Client: The target is an XRE-family helix-turn-helix protein, a DNA-binding transcriptional regulator from an unclassified Streptomyces.
Its sequence, possibly just one domain, is: MLCVDMDKVLKRARSKGIETIPDLAVQTGLSEPTLYRLANGNEPSLPTVWRIARLLGARIESILLEVPTVPGAEADGAPHQRKRPAARRQRTSA
My starting 76-residue minibinder is: MSDDDEMVEEIKEAFEDFLEEVKERNGKTPKVAEKKFKKFLKAIKKGNMTQSEVLRKFIKIMRAVEKIIAKEKKKE

A model of the two together, with the target as the first chain:
Amino acid sequence: MLCVDMDKVLKRARSKGIETIPDLAVQTGLSEPTLYRLANGNEPSLPTVWRIARLLGARIESILLEVPTVPGAEADGAPHQRKRPAARRQRTSA
Amino acid sequence: MSDDDEMVEEIKEAFEDFLEEVKERNGKTPKVAEKKFKKFLKAIKKGNMTQSEVLRKFIKIMRAVEKIIAKEKKKE
């Protein structure tokens, strides 16, 4: 499964003055919920990845990660129950 | 109108952006690229591809186009 490497995206975006997901949303034209879903490891759509890559001037494969199939990840119809969890606090900021 | 139709339109726009960039840099777009793109859209419209499969195929097509262009530049 492919996911967006949001840490890498934000690192590259810093040179453009973009430090937060809300700033990235403004610059890409994507919604904040879309970007937060990517940060949580949800499977991205091609249009979403394309907009991010275009903004950064990056190849789209350079901002993607191959993620091993995780049993819970395939339950995209089911909410991520274990994220319960402080899903928005899996990182130091939400 | 279905959600799949909207996604297909956005993907079409992304591919058109890519082909436009190729044309600007190289003066032309390889005909193979347009063929691959048309097949890609048909597969997506059938609704039998996951988002990761769509992404992988798009990357594969872009790599193939860049490879063809790189070969032509070296000979020219």
């Amino acid at each position: 499964m492919l996911c967006v490497d949001m840490d890498k995206v934000l690192k590259r975006a810093r040179s453009k003055g973009i430090e937060t997901i809300p700033d990235l949303a403004v610059q890409t034209g994507l919604s904040e919920p879309t970007l937060y879903r990517l940060a949580n490891g949800n499977e991205p759509s091609l249009p979403t990845v394309w907009r991010i890559a275009r903004l950064l001037g990056a190849r789209i494969e350079s901002i993607l990660l191959e993620v091993p199939t995780v049993p819970g990840a395939e339950a995209d119809g089911a909410p991520h129950q274990r994220k319960r969890p402080a899903a928005r606090r899996q990182r130091t900021s939400a | 109108m279905s959600d799949d139709d909207e996604m297909v339109e956005e993907i079409k726009e992304a591919f058109e952006d890519f082909l436009e960039e190729v044309k600007e840099r190289n003066g032309k777009t390889p005909k193979v690229a347009e063929k691959k793109f048309k097949k890609f859209l048909k597969a997506i419209k059938k609704g039998n591809m996951t988002q990761s499969e769509v992404l992988r195929k798009f990357i594969k097509i872009m790599r193939a186009v860049e490879k063809i262009i790189a070969k032509e530049k070296k000979k020219e």
What is the site like?

Consultant: Target Leu46, Pro47, Val49, Trp50 and Ile60 form a hydrophobic patch, with Leu2 on an adjoining strand and charges such as Glu43, Arg54, Glu61 and Glu66 around it. The binder covers it mainly with helices 1 and 3. All structures and binding effects here are computed, not measured.

Client: Is L55V+R63Y neutral as far as binding goes?

Consultant: Yes, it is predicted to be neutral. In helix 3, binder Leu55 lies against target Leu2, Pro44, Leu46 and Val49, while the shorter valine reaches only the leucines. Binder Tyr63 hydrogen-bonds to target Glu61, which arginine only grazes. Loss and gain may cancel, and the starting design stays.

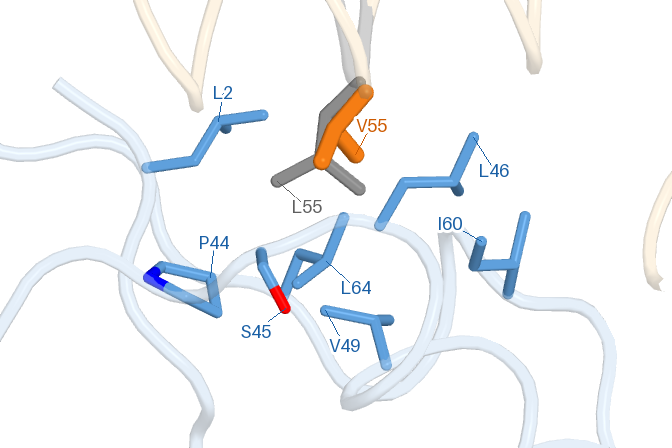
L55V near target Leu2, Pro44, Leu46 and Val49, with the old side chain gray, the new one orange and target residues blue. Only one of the repeated predictions is pictured each time, with dashes for its possible hydrogen bonds; some don't hold up in repeat predictions, and the text doesn't count them.

Client: Would A14V+F18Y count as affinity-maturing?

Consultant: Yes, predicted affinity improves, making this the best design so far. In helix 1, binder Ala14 touches only target Trp50, whereas valine also reaches Leu46 and Pro47. Binder Tyr18 keeps an aromatic ring against that tryptophan. Fuller coverage of the hydrophobic patch is a plausible reason, though the substitutions share the credit.

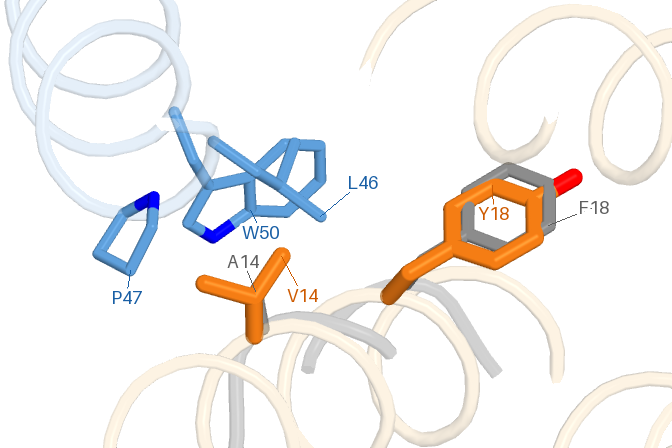
A14V+F18Y beside target Leu46, Pro47 and Trp50.

Client: Would L55I bind better or worse than the best design so far?

Consultant: Neither; it is modelled as about the same. Binder Ile55 keeps target Leu2, Pro44 and Leu46 and trades Val49 for Ser45. The position seems to accept similar aliphatic shapes. Leucine stays.

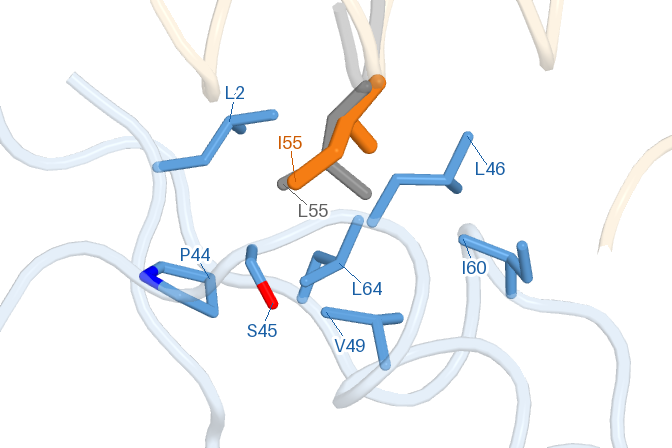
L55I among target Leu2, Pro44, Ser45, Leu46 and Val49.

Client: Should L55Y+F58H be considered a gain-of-binding design?

Consultant: No, predicted binding falls sharply, so it is dropped. Binder Leu55 and Phe58 normally cover the hydrophobic center, with Phe58 against target Leu46, Trp50 and Ile60. This design cannot be placed reliably, leaving its contacts unknown. Tyrosine may be too bulky, histidine too polar, or both.

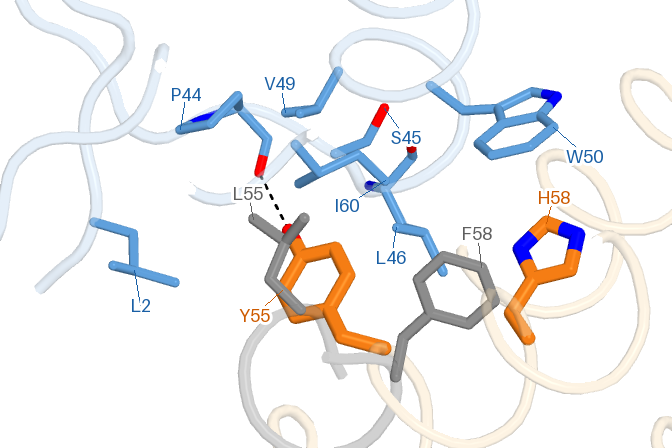
L55Y+F58H with target Leu2, Leu46, Trp50 and Ile60.

Client: Would Y18F+E21A bind more weakly or more strongly?

Consultant: More weakly, the predictions say, so neither is kept. Binder Phe18 still meets target Trp50, while Ala21 loses the glutamate's faint touch on it. Those small differences do not explain the decline. The tyrosine hydroxyl could matter, or the longer side chain at 21.

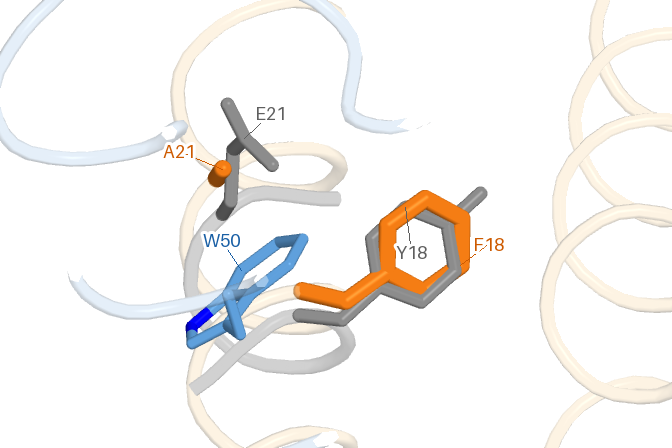
Y18F+E21A beside target Trp50.

Client: Is Q51N a neutral change?

Consultant: No, it is predicted to be beneficial and is carried forward. In helix 3, binder Gln51 rests against target Glu43 and Ser45, and asparagine adds Pro44. Binder Met7 also gains contact with target Ser45. The shorter amide probably fits this loop more snugly.

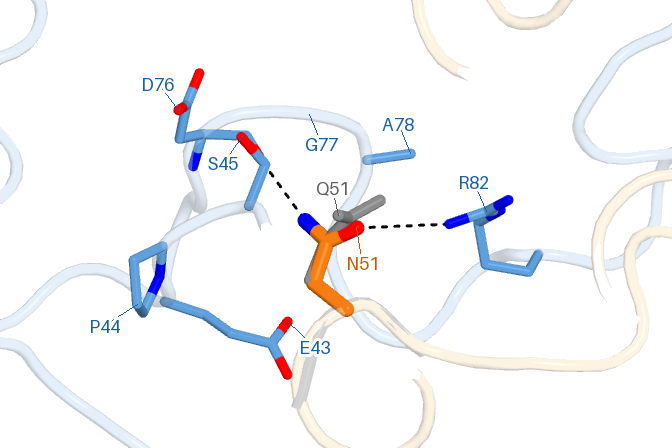
Q51N by target Glu43, Pro44 and Ser45, with the old binder laid onto the new pose.

Client: Would M1F+F58L mature affinity?

Consultant: No, computed affinity erodes badly, and the design is set aside. Binder position 1 has no stable target contact either way. Binder Leu58 retains target Leu46 but loses Trp50 and Ile60. The pose shifts, and binder Met7 and Leu55 lose contacts too. Leucine likely cannot span the patch as the phenylalanine ring does.

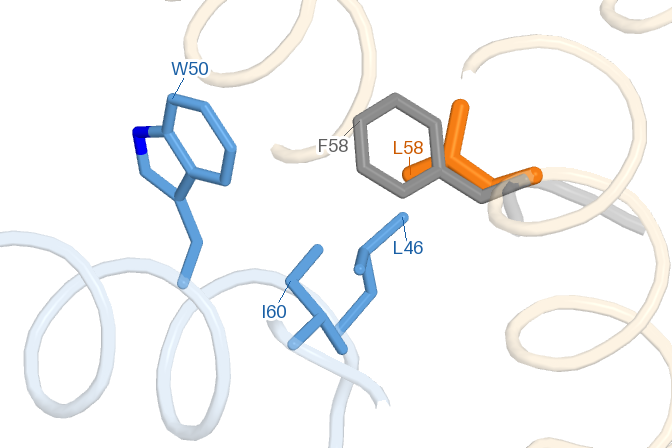
F58L with target Leu46, Trp50 and Ile60.

Client: Does D4S+D5A bind better or worse?

Consultant: About the same in the predictions, so the aspartates stay. These positions at the start of binder helix 1 have no lasting target contact before or after. Farther off, binder Arg63 loses a salt bridge to target Glu61 without evident cost.

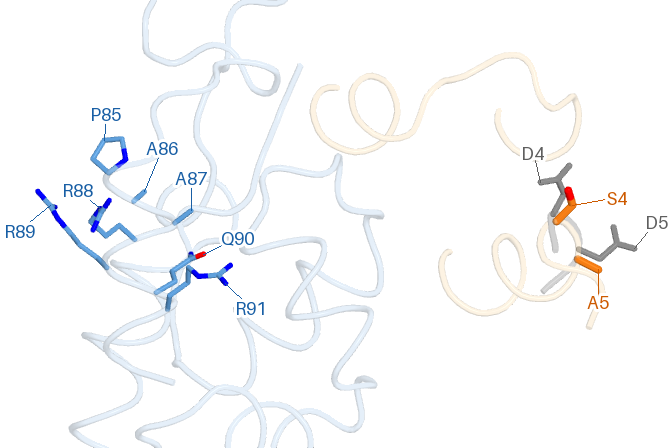
D4S+D5A with target residues Pro85 through Arg91.

Client: Is M1S+M62S a gain-of-binding design?

Consultant: Yes, it gains predicted binding and becomes the best design so far. Binder position 1 remains uninvolved, and Ser62 in helix 3 gives up methionine's contact with target Ile60. The pose shifts, and binder Glu21 comes to lie against target Arg54. Removing bulk may let the helices settle differently, but the contacts do not clearly explain the gain or assign it to either substitution.

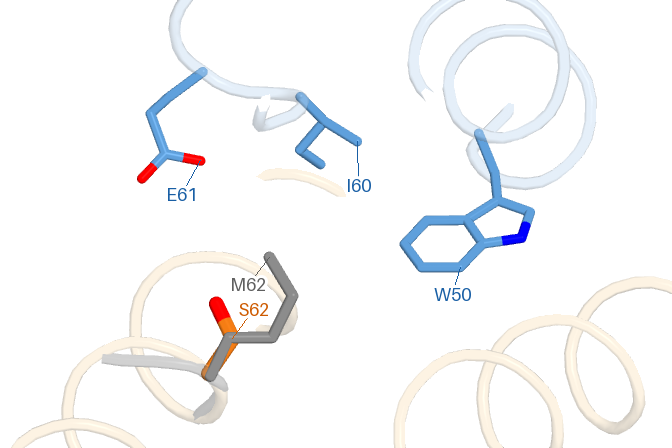
M62S near target Trp50, Ile60 and Glu61.

Client: Would S52E bind more weakly or more strongly?

Consultant: Probably neither; predicted binding is roughly equal. In helix 3, binder Ser52 hydrogen-bonds to target Glu43 and the backbone of Leu2. Glutamate keeps only its own backbone's bond to Glu43 and brings a like charge close to it. It lies against target Leu2 and now Met1, which may compensate. Serine stays.

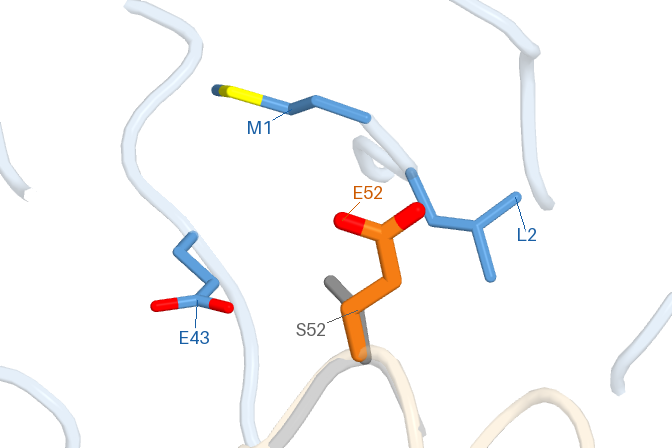
S52E by target Met1, Leu2 and Glu43, with the old binder laid onto the new pose.

Client: Is D17E+E21M neutral for binding?

Consultant: Yes, neutral as modelled, and it is not adopted. Binder Glu17 adds a hydrogen bond to target Trp50, which aspartate simply touches. Binder Met21 gives up the salt bridge to target Arg54 but still lies against Trp50 and Arg54. Elsewhere, binder Glu66 pairs with target Arg59.

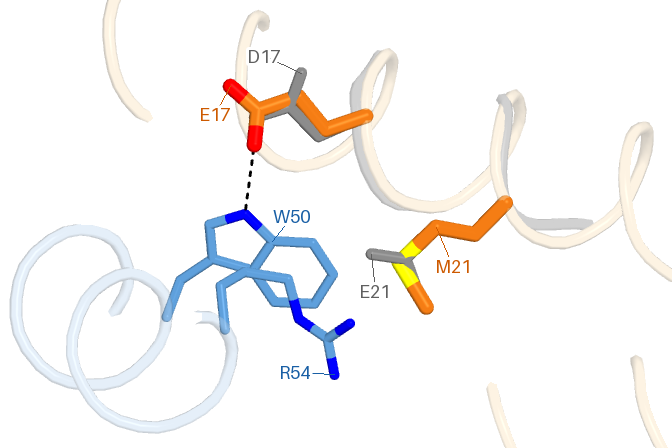
D17E+E21M beside target Trp50 and Arg54.

Client: Would E21M+K71E be affinity-maturing?

Consultant: No, predicted affinity stays flat, so neither is kept. Binder position 71, late in helix 3, has no stable target contact with either charge. Binder Met21 again keeps target Trp50 and Arg54 without the salt bridge, now with no help from Glu17. This suggests that reach matters more than charge at 21.

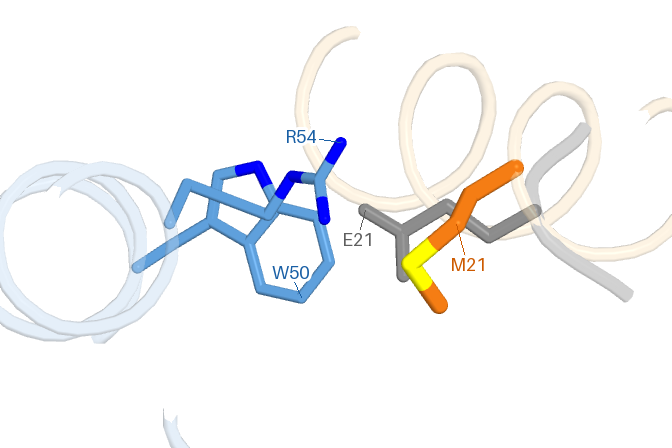
E21M beside target Trp50 and Arg54.

Client: Would V54A bind better or worse than the best design so far?

Consultant: Worse, by prediction, so valine stays. In helix 3, binder Val54 sits against target Leu46, which alanine scarcely reaches. As this is the only substitution, the lost hydrophobic contact is the likely cause.

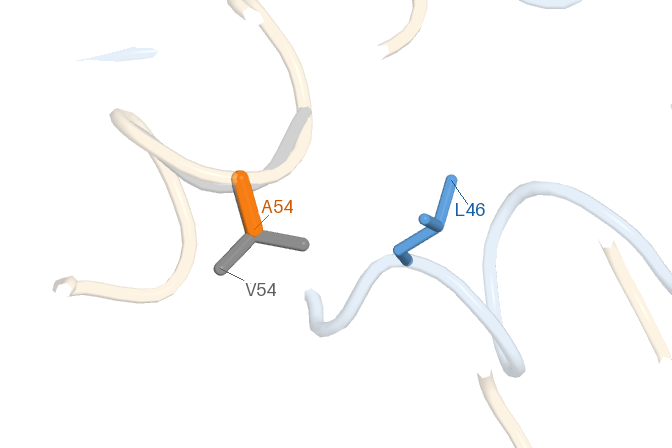
V54A next to target Leu46.

Client: Does S52N+K67R gain binding?

Consultant: No, the predicted effect is neutral, and it is not carried forward. Binder Asn52 preserves serine's hydrogen bonds to target Leu2 and Glu43 and adds contact with Met1, while binder Asn51 loses target Pro44. Binder position 67 holds no steady contact either way. A small amide appears to stand in adequately for the hydroxyl.

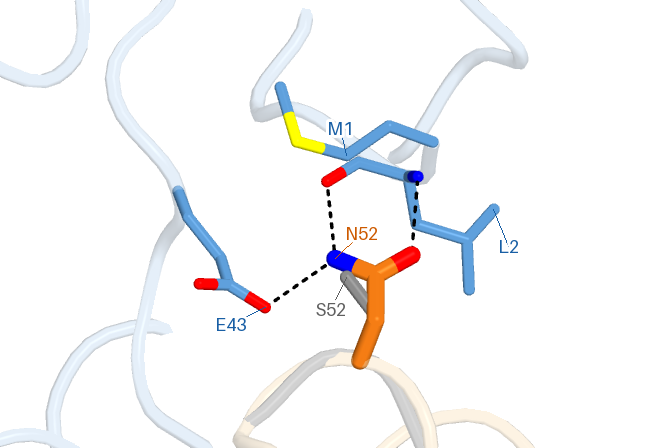
S52N by target Met1, Leu2 and Glu43, with the old binder laid onto the new pose.

Client: Is Y18D+N51D weaker or stronger?

Consultant: It is expected to bind far more weakly and is discarded. Binder Asp18 loses the ring's contact with target Trp50. Binder Asp51 still fits the loop but puts a negative charge beside target Glu43. The pose shifts, and binder Val14 leaves target Leu46 and Pro47. Lost aromatic contact and repulsion could both contribute.

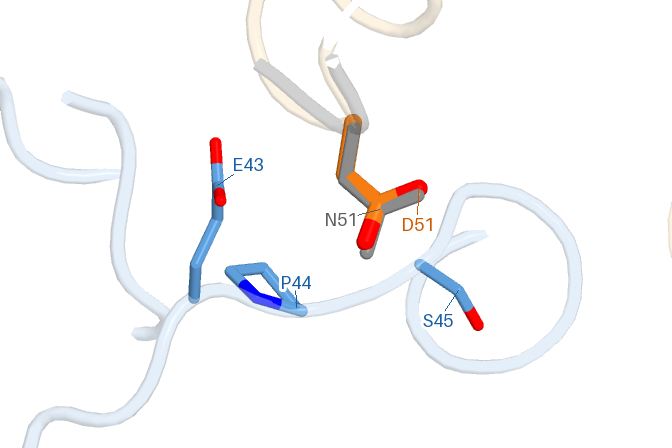
N51D by target Glu43, Pro44 and Ser45.

Client: Is Y18S+S52F a neutral change?

Consultant: No, it is predicted to be highly detrimental, so neither is kept. Binder Ser18 still touches target Trp50 but offers much less surface than a ring. Binder Phe52 lies against target Met1 and Leu2, keeping only its backbone hydrogen bond to Glu43. Glutamate loses the same bonds without penalty, so I suspect phenylalanine's bulk or the missing ring at 18.

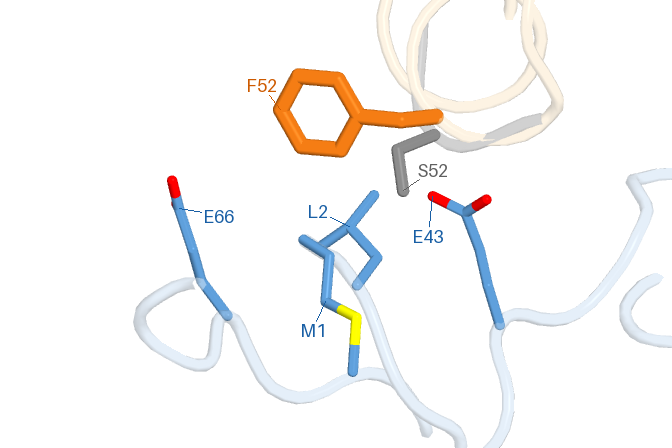
S52F near target Met1, Leu2, Glu43 and Glu66.

Client: Would M7S+R63Y mature affinity?

Consultant: No, it erodes predicted affinity and is dropped. In helix 1, binder Ser7 loses methionine's contacts with target Ser45 and Pro47. Binder Tyr63 loses arginine's salt bridge to target Glu61 and this time forms nothing in its place. That bridge also disappears in the neutral D4S+D5A design, which points tentatively to the loss of Met7.

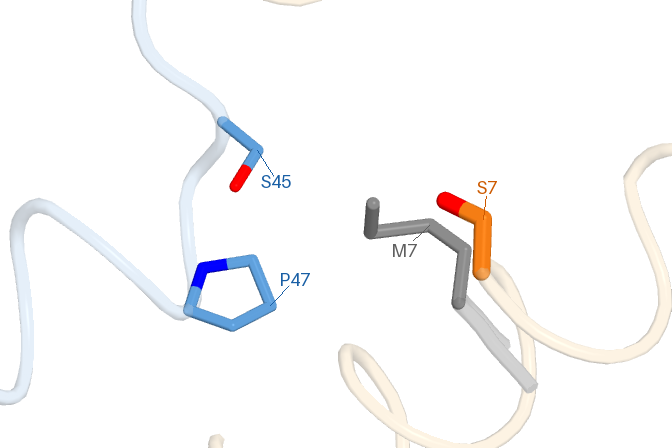
M7S near target Ser45 and Pro47.

Client: Which design is best overall?

Consultant: The one carrying M1S+A14V+F18Y+Q51N+M62S. It has a confidently modelled interface and is predicted to bind far better than the starting design.
Its sequence is: SSDDDEMVEEIKEVFEDYLEEVKERNGKTPKVAEKKFKKFLKAIKKGNMTNSEVLRKFIKISRAVEKIIAKEKKKE

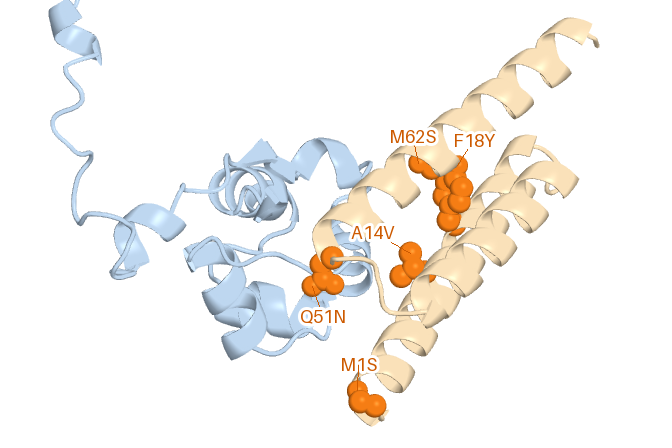
The whole final complex, with the target pale blue, the binder pale orange and side chains that differ from the start as orange spheres.

Client: So what does this target want from a binder?

Consultant: Above all, the predictions favor close hydrophobic coverage of target Leu46, Pro47, Trp50 and Ile60. On binder helix 3, that means valine at 54, leucine or a similar aliphatic residue at 55, and phenylalanine at 58. On helix 1, they favor methionine at 7, valine at 14, an aromatic ring at 18, probably tyrosine, and a long side chain at 21, charged or not.

By target Glu43 and Leu2, they favor asparagine at binder position 51 and a small polar residue at 52, although glutamate is tolerated there. Serine at 62 is favored in company with serine at 1. Individual salt bridges at the rim seem dispensable.

They argue against shrinking binder positions 7, 18, 54 or 58. An acid at 51, bulky aromatics at 52 or 55, and histidine at 58 are also best avoided, though each appears only alongside another suspect substitution.